Mutations in a minibinder against a RidA family protein

The target was a RidA family protein: MNQSTTTETANLIEVRTEDAPAPVGPYSQAIRIHPGQGEASGGLVFVSGQIPLDPKTAKLVVGEIEDETRQVLANLKAVLEASGASLASVVKATVYLTDMSLFPRVNAIYAEAFDSDPAPARATVEVSALPLGAHVEIDAIARC

Starting minibinder: DRLERFERAYRDLVRAARRVAGDEGFERYRRYYEFLRRAALNALRDIDEAARAGDEERLRRARDFAADVYGSLLSLYLEQRRRR

The two are predicted to dock like this:
């Protein structure tokens, strides 16, 4: 017996938006994946780490850590919304800092953005450097 | 002078992109090209500044970033060419 089968596979959809910095390197702003065929299936979106680049000028925000954090969250929000997600649908976030002493100030802005119940799972880590000398980066996984 | 060489190469790239994608097709991605152009110019100025300061770590980072920006510009053009 000769059988031809069609196998359903997870769809990987590249997310693109002009409201966040274009990718600078071999990566996507986000990848959306869902387990089935068609748009009716729920899914997850994986958002690349956002640094405080201004999508209009391509420069890092100059200012206090609060200014950096607000730009990071604005970029993250723009990519999430282009993905069919939102800050409220984030289930995991990772915060990368070059100086852990900045955490309380970053966390205050973060808490305003991620005020859902339950709050997302989170990791916060100190790293030796971030791209272009940024002090904060945030990535996210969200439902869409 | 390195900025001028980039600007000429960039104009040639955009002209080629308009030829392969048409004006409407190019316009869909125009702001991506513009962001990457600005990012490249920023990186090239940073290379010059880092070299003058003798700041080897900053120079390395600026060169790596410029290379990534150039790669992204090429990838965007190739994607538009393939869609033709």
């Amino acid at each position: 017996m000769n059988q031809s089968t069609t196998t359903e596979t997870a769809n990987l959809i590249e997310v693109r938006t002009e409201d966040a910095p274009a990718p600078v390197g071999p990566y996507s702003q986000a990848i959306r994946i869902h387990p089935g065929q068609g748009e009716a299936s729920g899914g997850l979106v994986f958002v690349s780490g956002q640094i405080p680049l201004d999508p209009k000028t391509a420069k890092l925000v100059v200012g206090e850590i609060e200014d950096e954090t607000r730009q990071v969250l604005a970029n993250l929000k723009a990519v999430l919304e282009a993905s069919g997600a939102s800050l409220a649908s984030v289930v995991k976030a990772t915060v990368y800092l070059t100086d852990m002493s900045l955490f309380p100030r970053v966390n205050a802005i973060y808490a305003e953005a991620f005020d859902s119940d339950p709050a997302p799972a989170r990791a916060t880590v100190e790293v030796s450097a971030l791209p272009l000398g940024a002090h904060v980066e945030i990535d996210a996984i969200a439902r869409c | 002078d390195r900025l001028e060489r980039f600007e000429r190469a960039y104009r040639d790239l955009v002209r080629a992109a308009r030829r392969v994608a048409g004006d409407e097709g190019f316009e869909r991605y125009r702001r991506y090209y513009e962001f990457l152009r600005r990012a490249a110019l920023n990186a090239l100025r940073d290379i010059d500044e880092a070299a003058r300061a003798g700041d080897e770590e900053r120079l390395r980072r600026a060169r790596d970033f410029a290379a990534d920006v150039y790669g992204s510009l090429l990838s965007l053009y190739l994607e538009q060419r393939r869609r033709r």

All structures and changes in binding described here were computed, not measured.

Consider F65R, in binder helix 3. Relative to the starting design, predicted affinity fell sharply. F65 had packed against the target's V24 and L132, and with arginine there was no reliable bound model. A charged, flexible side chain was probably a poor partner for those nonpolar residues. The start remained the working design, the best so far and the parent of each new mutant.

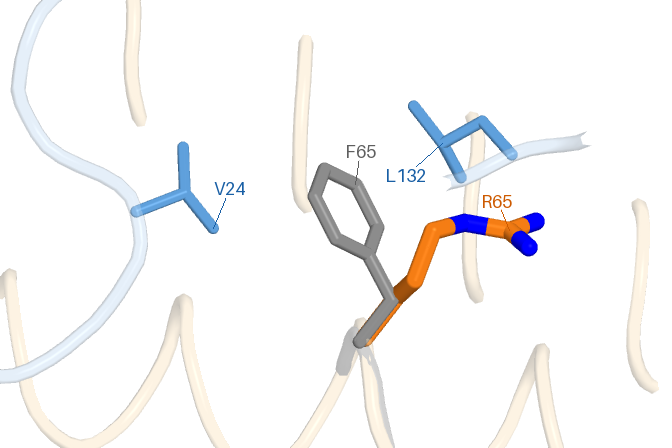
F65R laid onto the earlier pose beside target V24 and L132, with the old side chain gray, the new one orange and target residues blue. In every panel, a dashed line is a polar contact in that particular model; the text goes by what most predictions agree on, which may be fewer bonds.

The next mutant combined Y32F and N42S in helix 2 with E79L in helix 3, and predicted binding worsened. Without its hydroxyl, F32 lost the hydrogen bonds to target Q29 and the T17 backbone, though it packed against R16, A22, P23 and Q29. S42 still touched target K59 but no longer bonded to the A58 backbone, and L79 gave up the salt bridge to target R16. Binder R28 also came close to the like-charged R16. No single mutation could be blamed, and none was kept.

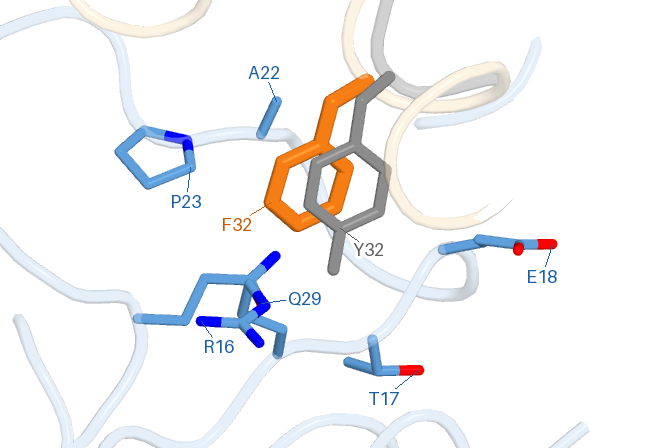
Y32F with target R16, T17, A22, P23 and Q29.

For F35V, in helix 2, the prediction was a large setback. The phenylalanine had lain against target P21, A22, P55 and A58, bridging two loops, and the mutant could not be placed on the target with confidence. Valine was presumably too short to span that surface.

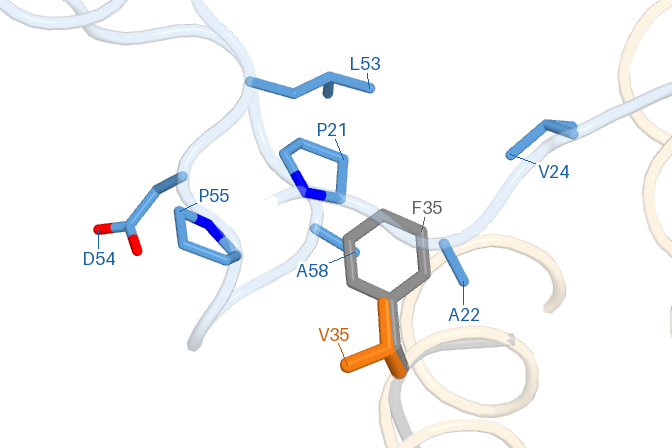
F35V laid onto the earlier pose, with target P21, A22, P55 and A58.

R31H, Y32F and F35Y, all in helix 2, were examined together, and modelled binding was enhanced. H31 still packed against target E18 but lacked the arginine's salt bridge. F32 again lost its hydrogen bonds while packing on target R16, A22, P23 and Q29, and Y35 covered the same residues as F35. Binder S72 also lost its bond to the target's P23 backbone. These contacts did not explain the gain or show which mutation supplied it. All three went into the working design.

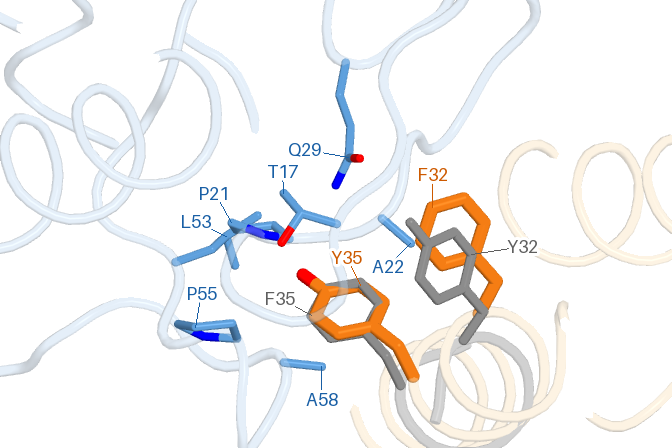
F35Y and Y32F with target T17, P21, A22, Q29, P55 and A58.

Introducing N42R greatly decreased predicted affinity, leaving no dependable pose. In the working design, N42 hydrogen bonded to the backbone of target T57 and A58 and packed against K59. Its short amide suited that loop, whereas arginine probably overshot the backbone and brought a positive charge up to the lysine.

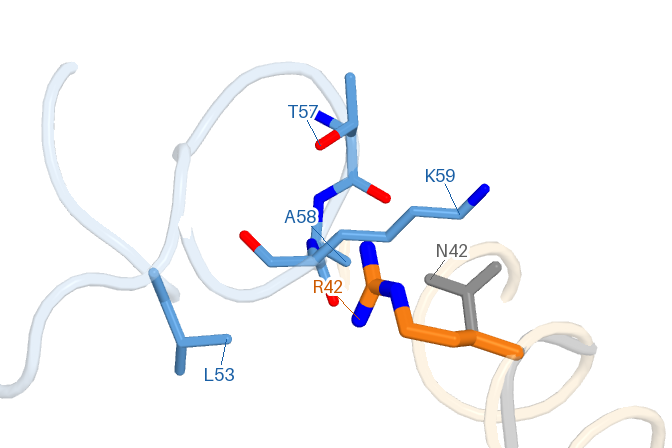
N42R laid onto the earlier pose, with target T57, A58 and K59.

F65I came out as strongly affinity-lowering in the predictions. The packing of F65 on target V24 and L132 gave way to an uncertain binding position. Since isoleucine is also nonpolar, hydrophobicity alone seemed insufficient here, and the reach and flat face of a ring probably mattered.

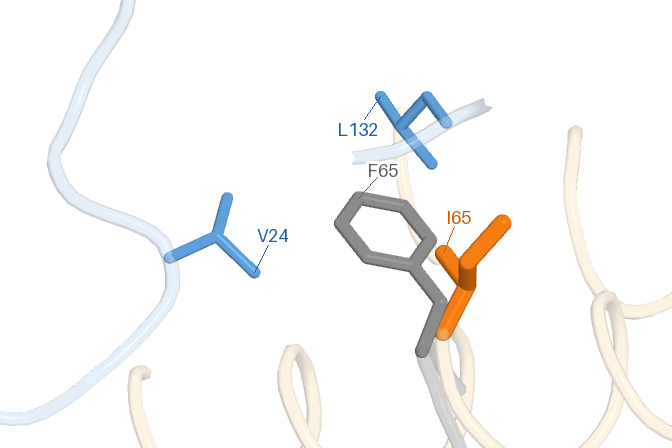
F65I with target V24 and L132.

Take R38Y, in helix 2. Against the working design, computed affinity was much lower. R38 had donated a hydrogen bond to the backbone of target K56 and packed on T57, while the mutant gave no trustworthy complex. A rigid ring likely could not follow the flexible arginine's path to that backbone.

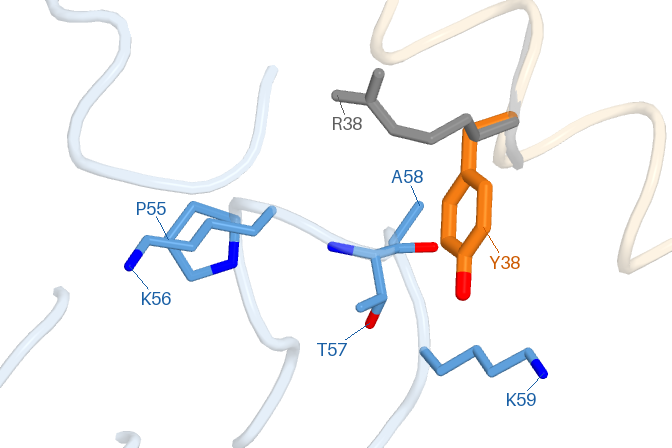
R38Y laid onto the earlier pose, with target K56, T57 and A58.

With Y29W, in helix 2, predicted binding held about level. Y29 had both packed against target R16 and hydrogen bonded to it, and tryptophan retained only the packing. This suggested that neither the bond nor a larger ring was worth much here. The working design kept Y29.

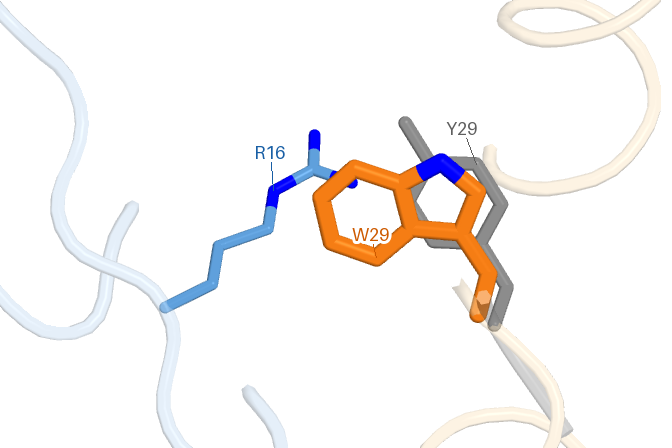
Y29W with target R16.

D68S, in helix 3, amounted to a predicted setback. The aspartate had only grazed target V24 and G25, and serine grazed V24 alone. Farther away, binder V69 lost its packing on V24, and binder E79 lost its salt bridge to target R16 while also moving clear of the like-charged target E14. The cost may therefore have come indirectly, through how the helix sat.

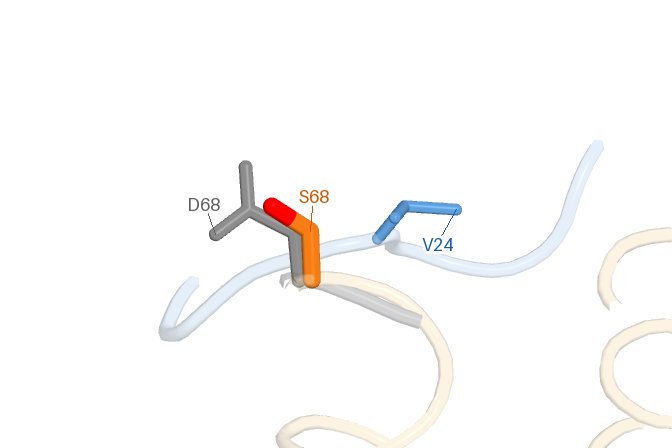
D68S with target V24.

When R38S was examined, modelled binding was diminished. Serine merely brushed target K56, T57 and A58, without the hydrogen bond to the K56 backbone. Binder F32 shifted its packing from target P23 and Q29 to T17, and binder D68 settled against V24. Serine was probably small enough to be accommodated but too short to do the arginine's job.

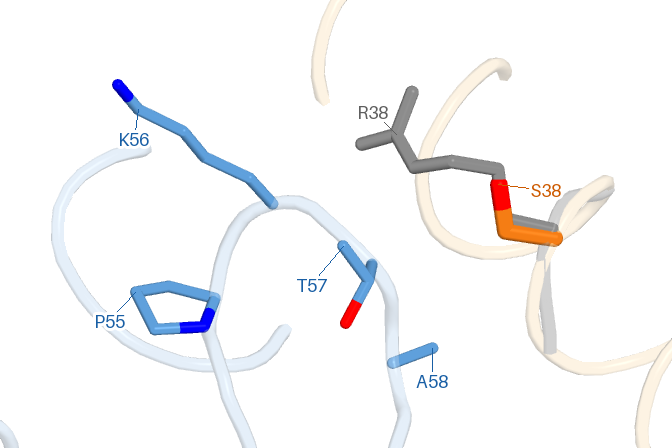
R38S with target P55, K56, T57 and A58.

Putting S72W into helix 3 cut predicted affinity severely. S72 had hydrogen bonded to the backbone of target G25, and with tryptophan no convincing pose emerged. A glycine lets a helix approach closely, so there was probably room for a small hydroxyl but not for an indole.

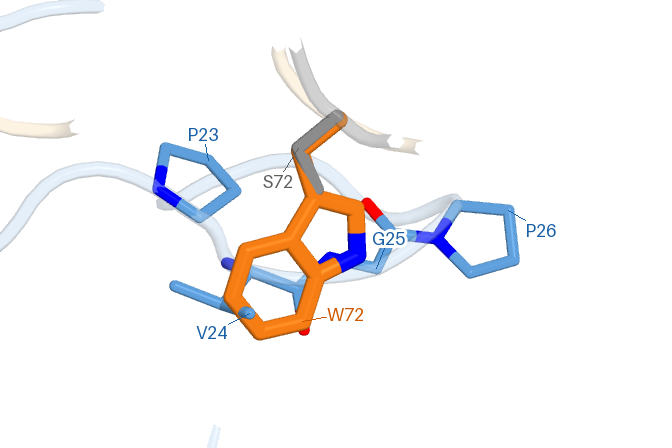
S72W laid onto the earlier pose, with target P23, V24, G25 and P26.

F65Y was predicted to be affinity-enhancing. Tyrosine packed against target V24 and L132 just as phenylalanine had, preserving the ring that arginine and isoleucine lacked. No new hydrogen bond appeared, so the contacts left the hydroxyl's benefit unexplained. Y65 joined the working design.

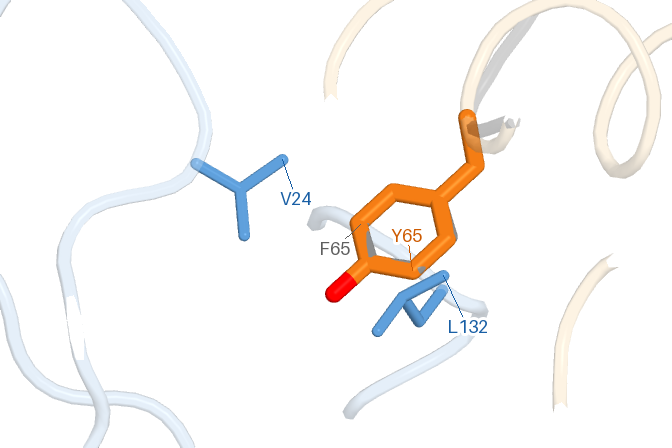
F65Y with target V24 and L132.

Now consider Y35F, a return to the starting residue. Expected affinity dropped relative to the working design. Either ring packed against target P21, A22, P55 and A58, so the contacts offered no reason. The reversal did isolate this position, however, suggesting that F35Y had contributed to the triple mutant's gain. Y35 stayed.

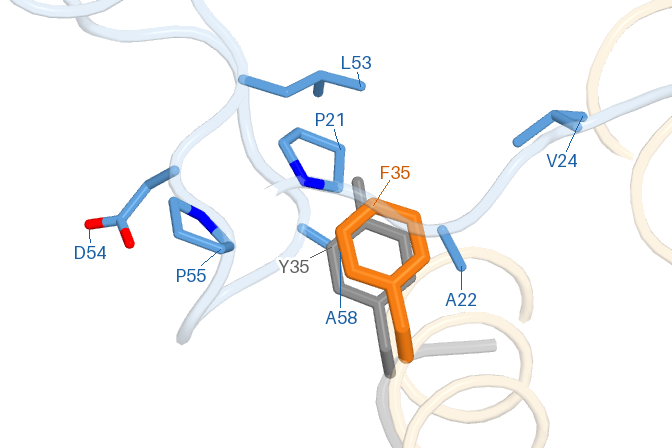
Y35F with target P21, A22, P55 and A58.

With R38E, predicted binding became far worse, and the model found no secure placement. R38 had been bonding to the target's K56 backbone and packing on T57. A nearby lysine might make glutamate look attractive, but a carboxylate cannot donate a hydrogen bond to a backbone carbonyl. Together with the tyrosine and serine mutants, this pointed to a need for a long, flexible donor.

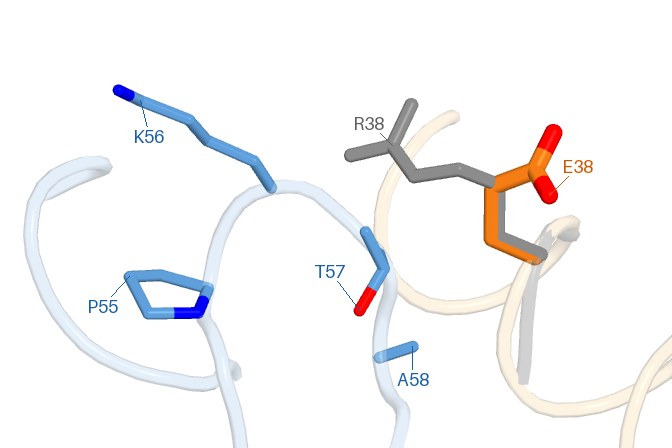
R38E laid onto the earlier pose, with target P55, K56, T57 and A58.

The computed result for H31N was a large setback. Asparagine kept the histidine's packing on target E18 and even added a hydrogen bond to it. However, the binder shifted on the target, F32 losing contact with target Q29 and R38 with target T57. The new bond apparently did not make up for the disturbed fit.

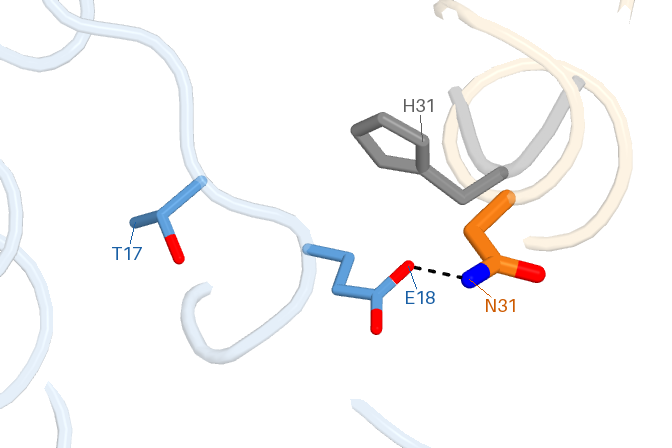
H31N with target T17 and E18.

N42R was examined again, now in the design carrying Y65, and predicted binding was greatly diminished. N42 had still been bonding to the backbone of target T57 and A58 and resting on K59, and arginine again left the pose unresolved. The repeat supported the idea that this loop suited a compact, neutral amide.

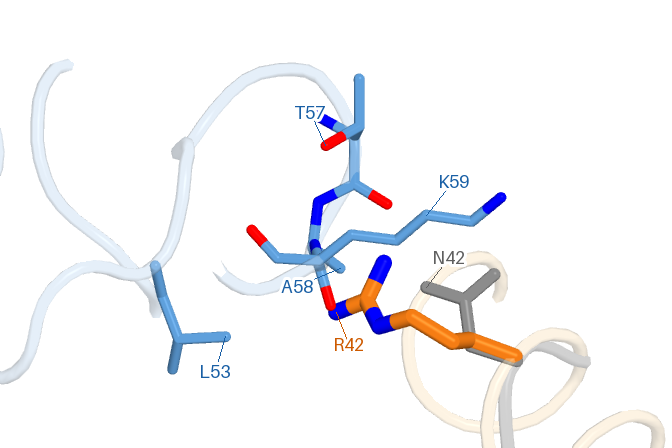
N42R laid onto the earlier pose, with target T57, A58 and K59.

Introducing Y29L increased predicted affinity. By this stage Y29 only packed against target R16, and leucine did the same. Elsewhere, binder E79 no longer sat near the like-charged target E14, which may have helped, though D68S had removed that pairing without a net gain. With tryptophan neutral, an aromatic ring seemed unnecessary here. L29 was carried forward.

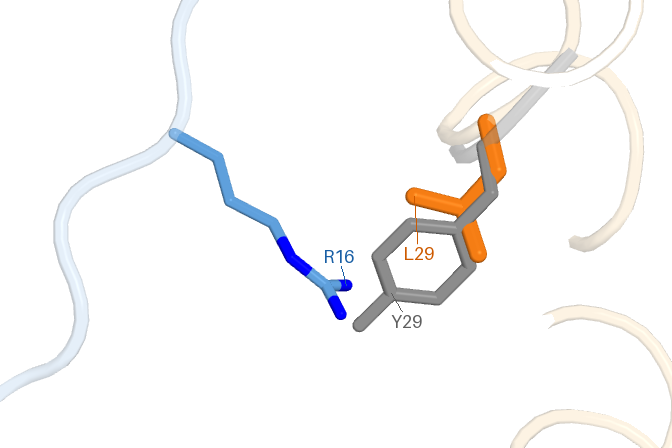
Y29L with target R16.

E79P was predicted to be affinity-lowering. The glutamate had formed a salt bridge with target R16, while proline made no consistent contact and may also have distorted helix 3. The earlier mutant containing E79L had lost the same bridge, which fitted a role for the charge without proving it. E79 was retained.

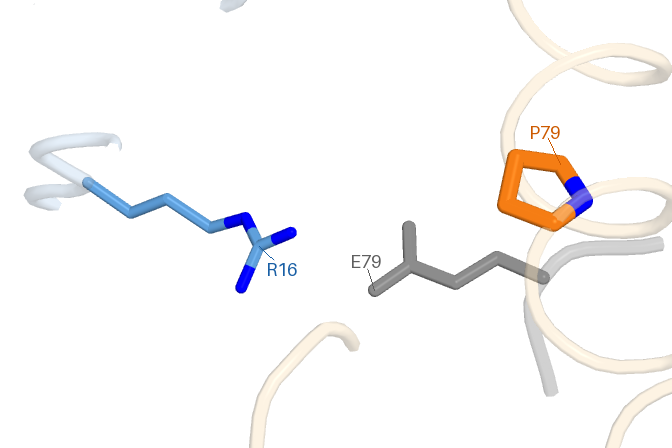
E79P with target R16.

The best design overall carried Y29L, R31H, Y32F, F35Y and F65Y. It had a confidently modelled interface and was predicted to bind far better than the start.

Final sequence: DRLERFERAYRDLVRAARRVAGDEGFERLRHFYEYLRRAALNALRDIDEAARAGDEERLRRARDYAADVYGSLLSLYLEQRRRR

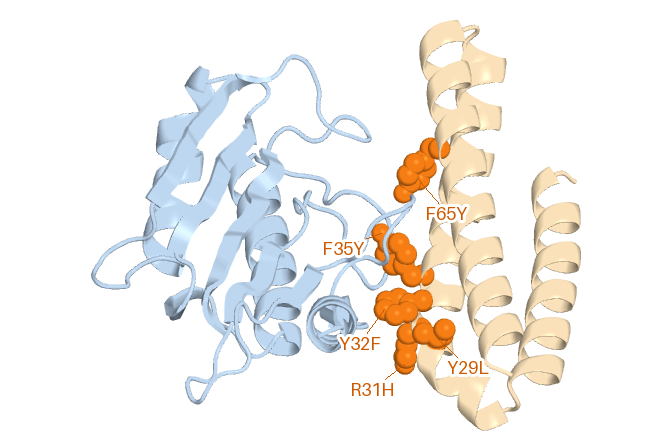
The final complex, with the target pale blue, the binder pale orange and side chains that differ from the start as orange spheres.

For this target, the predictions favored aromatic rings on its nonpolar loop surfaces. Tyrosine did best both at binder position 35, across target P21, A22, P55 and A58, and at 65, against target V24 and L132. Binder L36 and V69 added packing on target A22 and V24, respectively. Target R16 was met by binder L29, F32 and the salt bridge from E79, and target E18 by binder H31, although F32 and H31 were never introduced singly.

The favored polar contacts mostly went to the target's backbone: a long arginine at binder 38 for K56, a compact asparagine at 42 for T57 and A58, and a small serine at 72 for G25. Aspartate was preferred to serine at 68 despite little direct contact. The predictions argued against replacing the rings at 35 or 65 with branched aliphatic side chains, placing arginine at 42 or 65, crowding 72, swapping out the arginine at 38, putting proline at 79, or gaining a hydrogen bond with asparagine at 31 at the expense of the overall fit.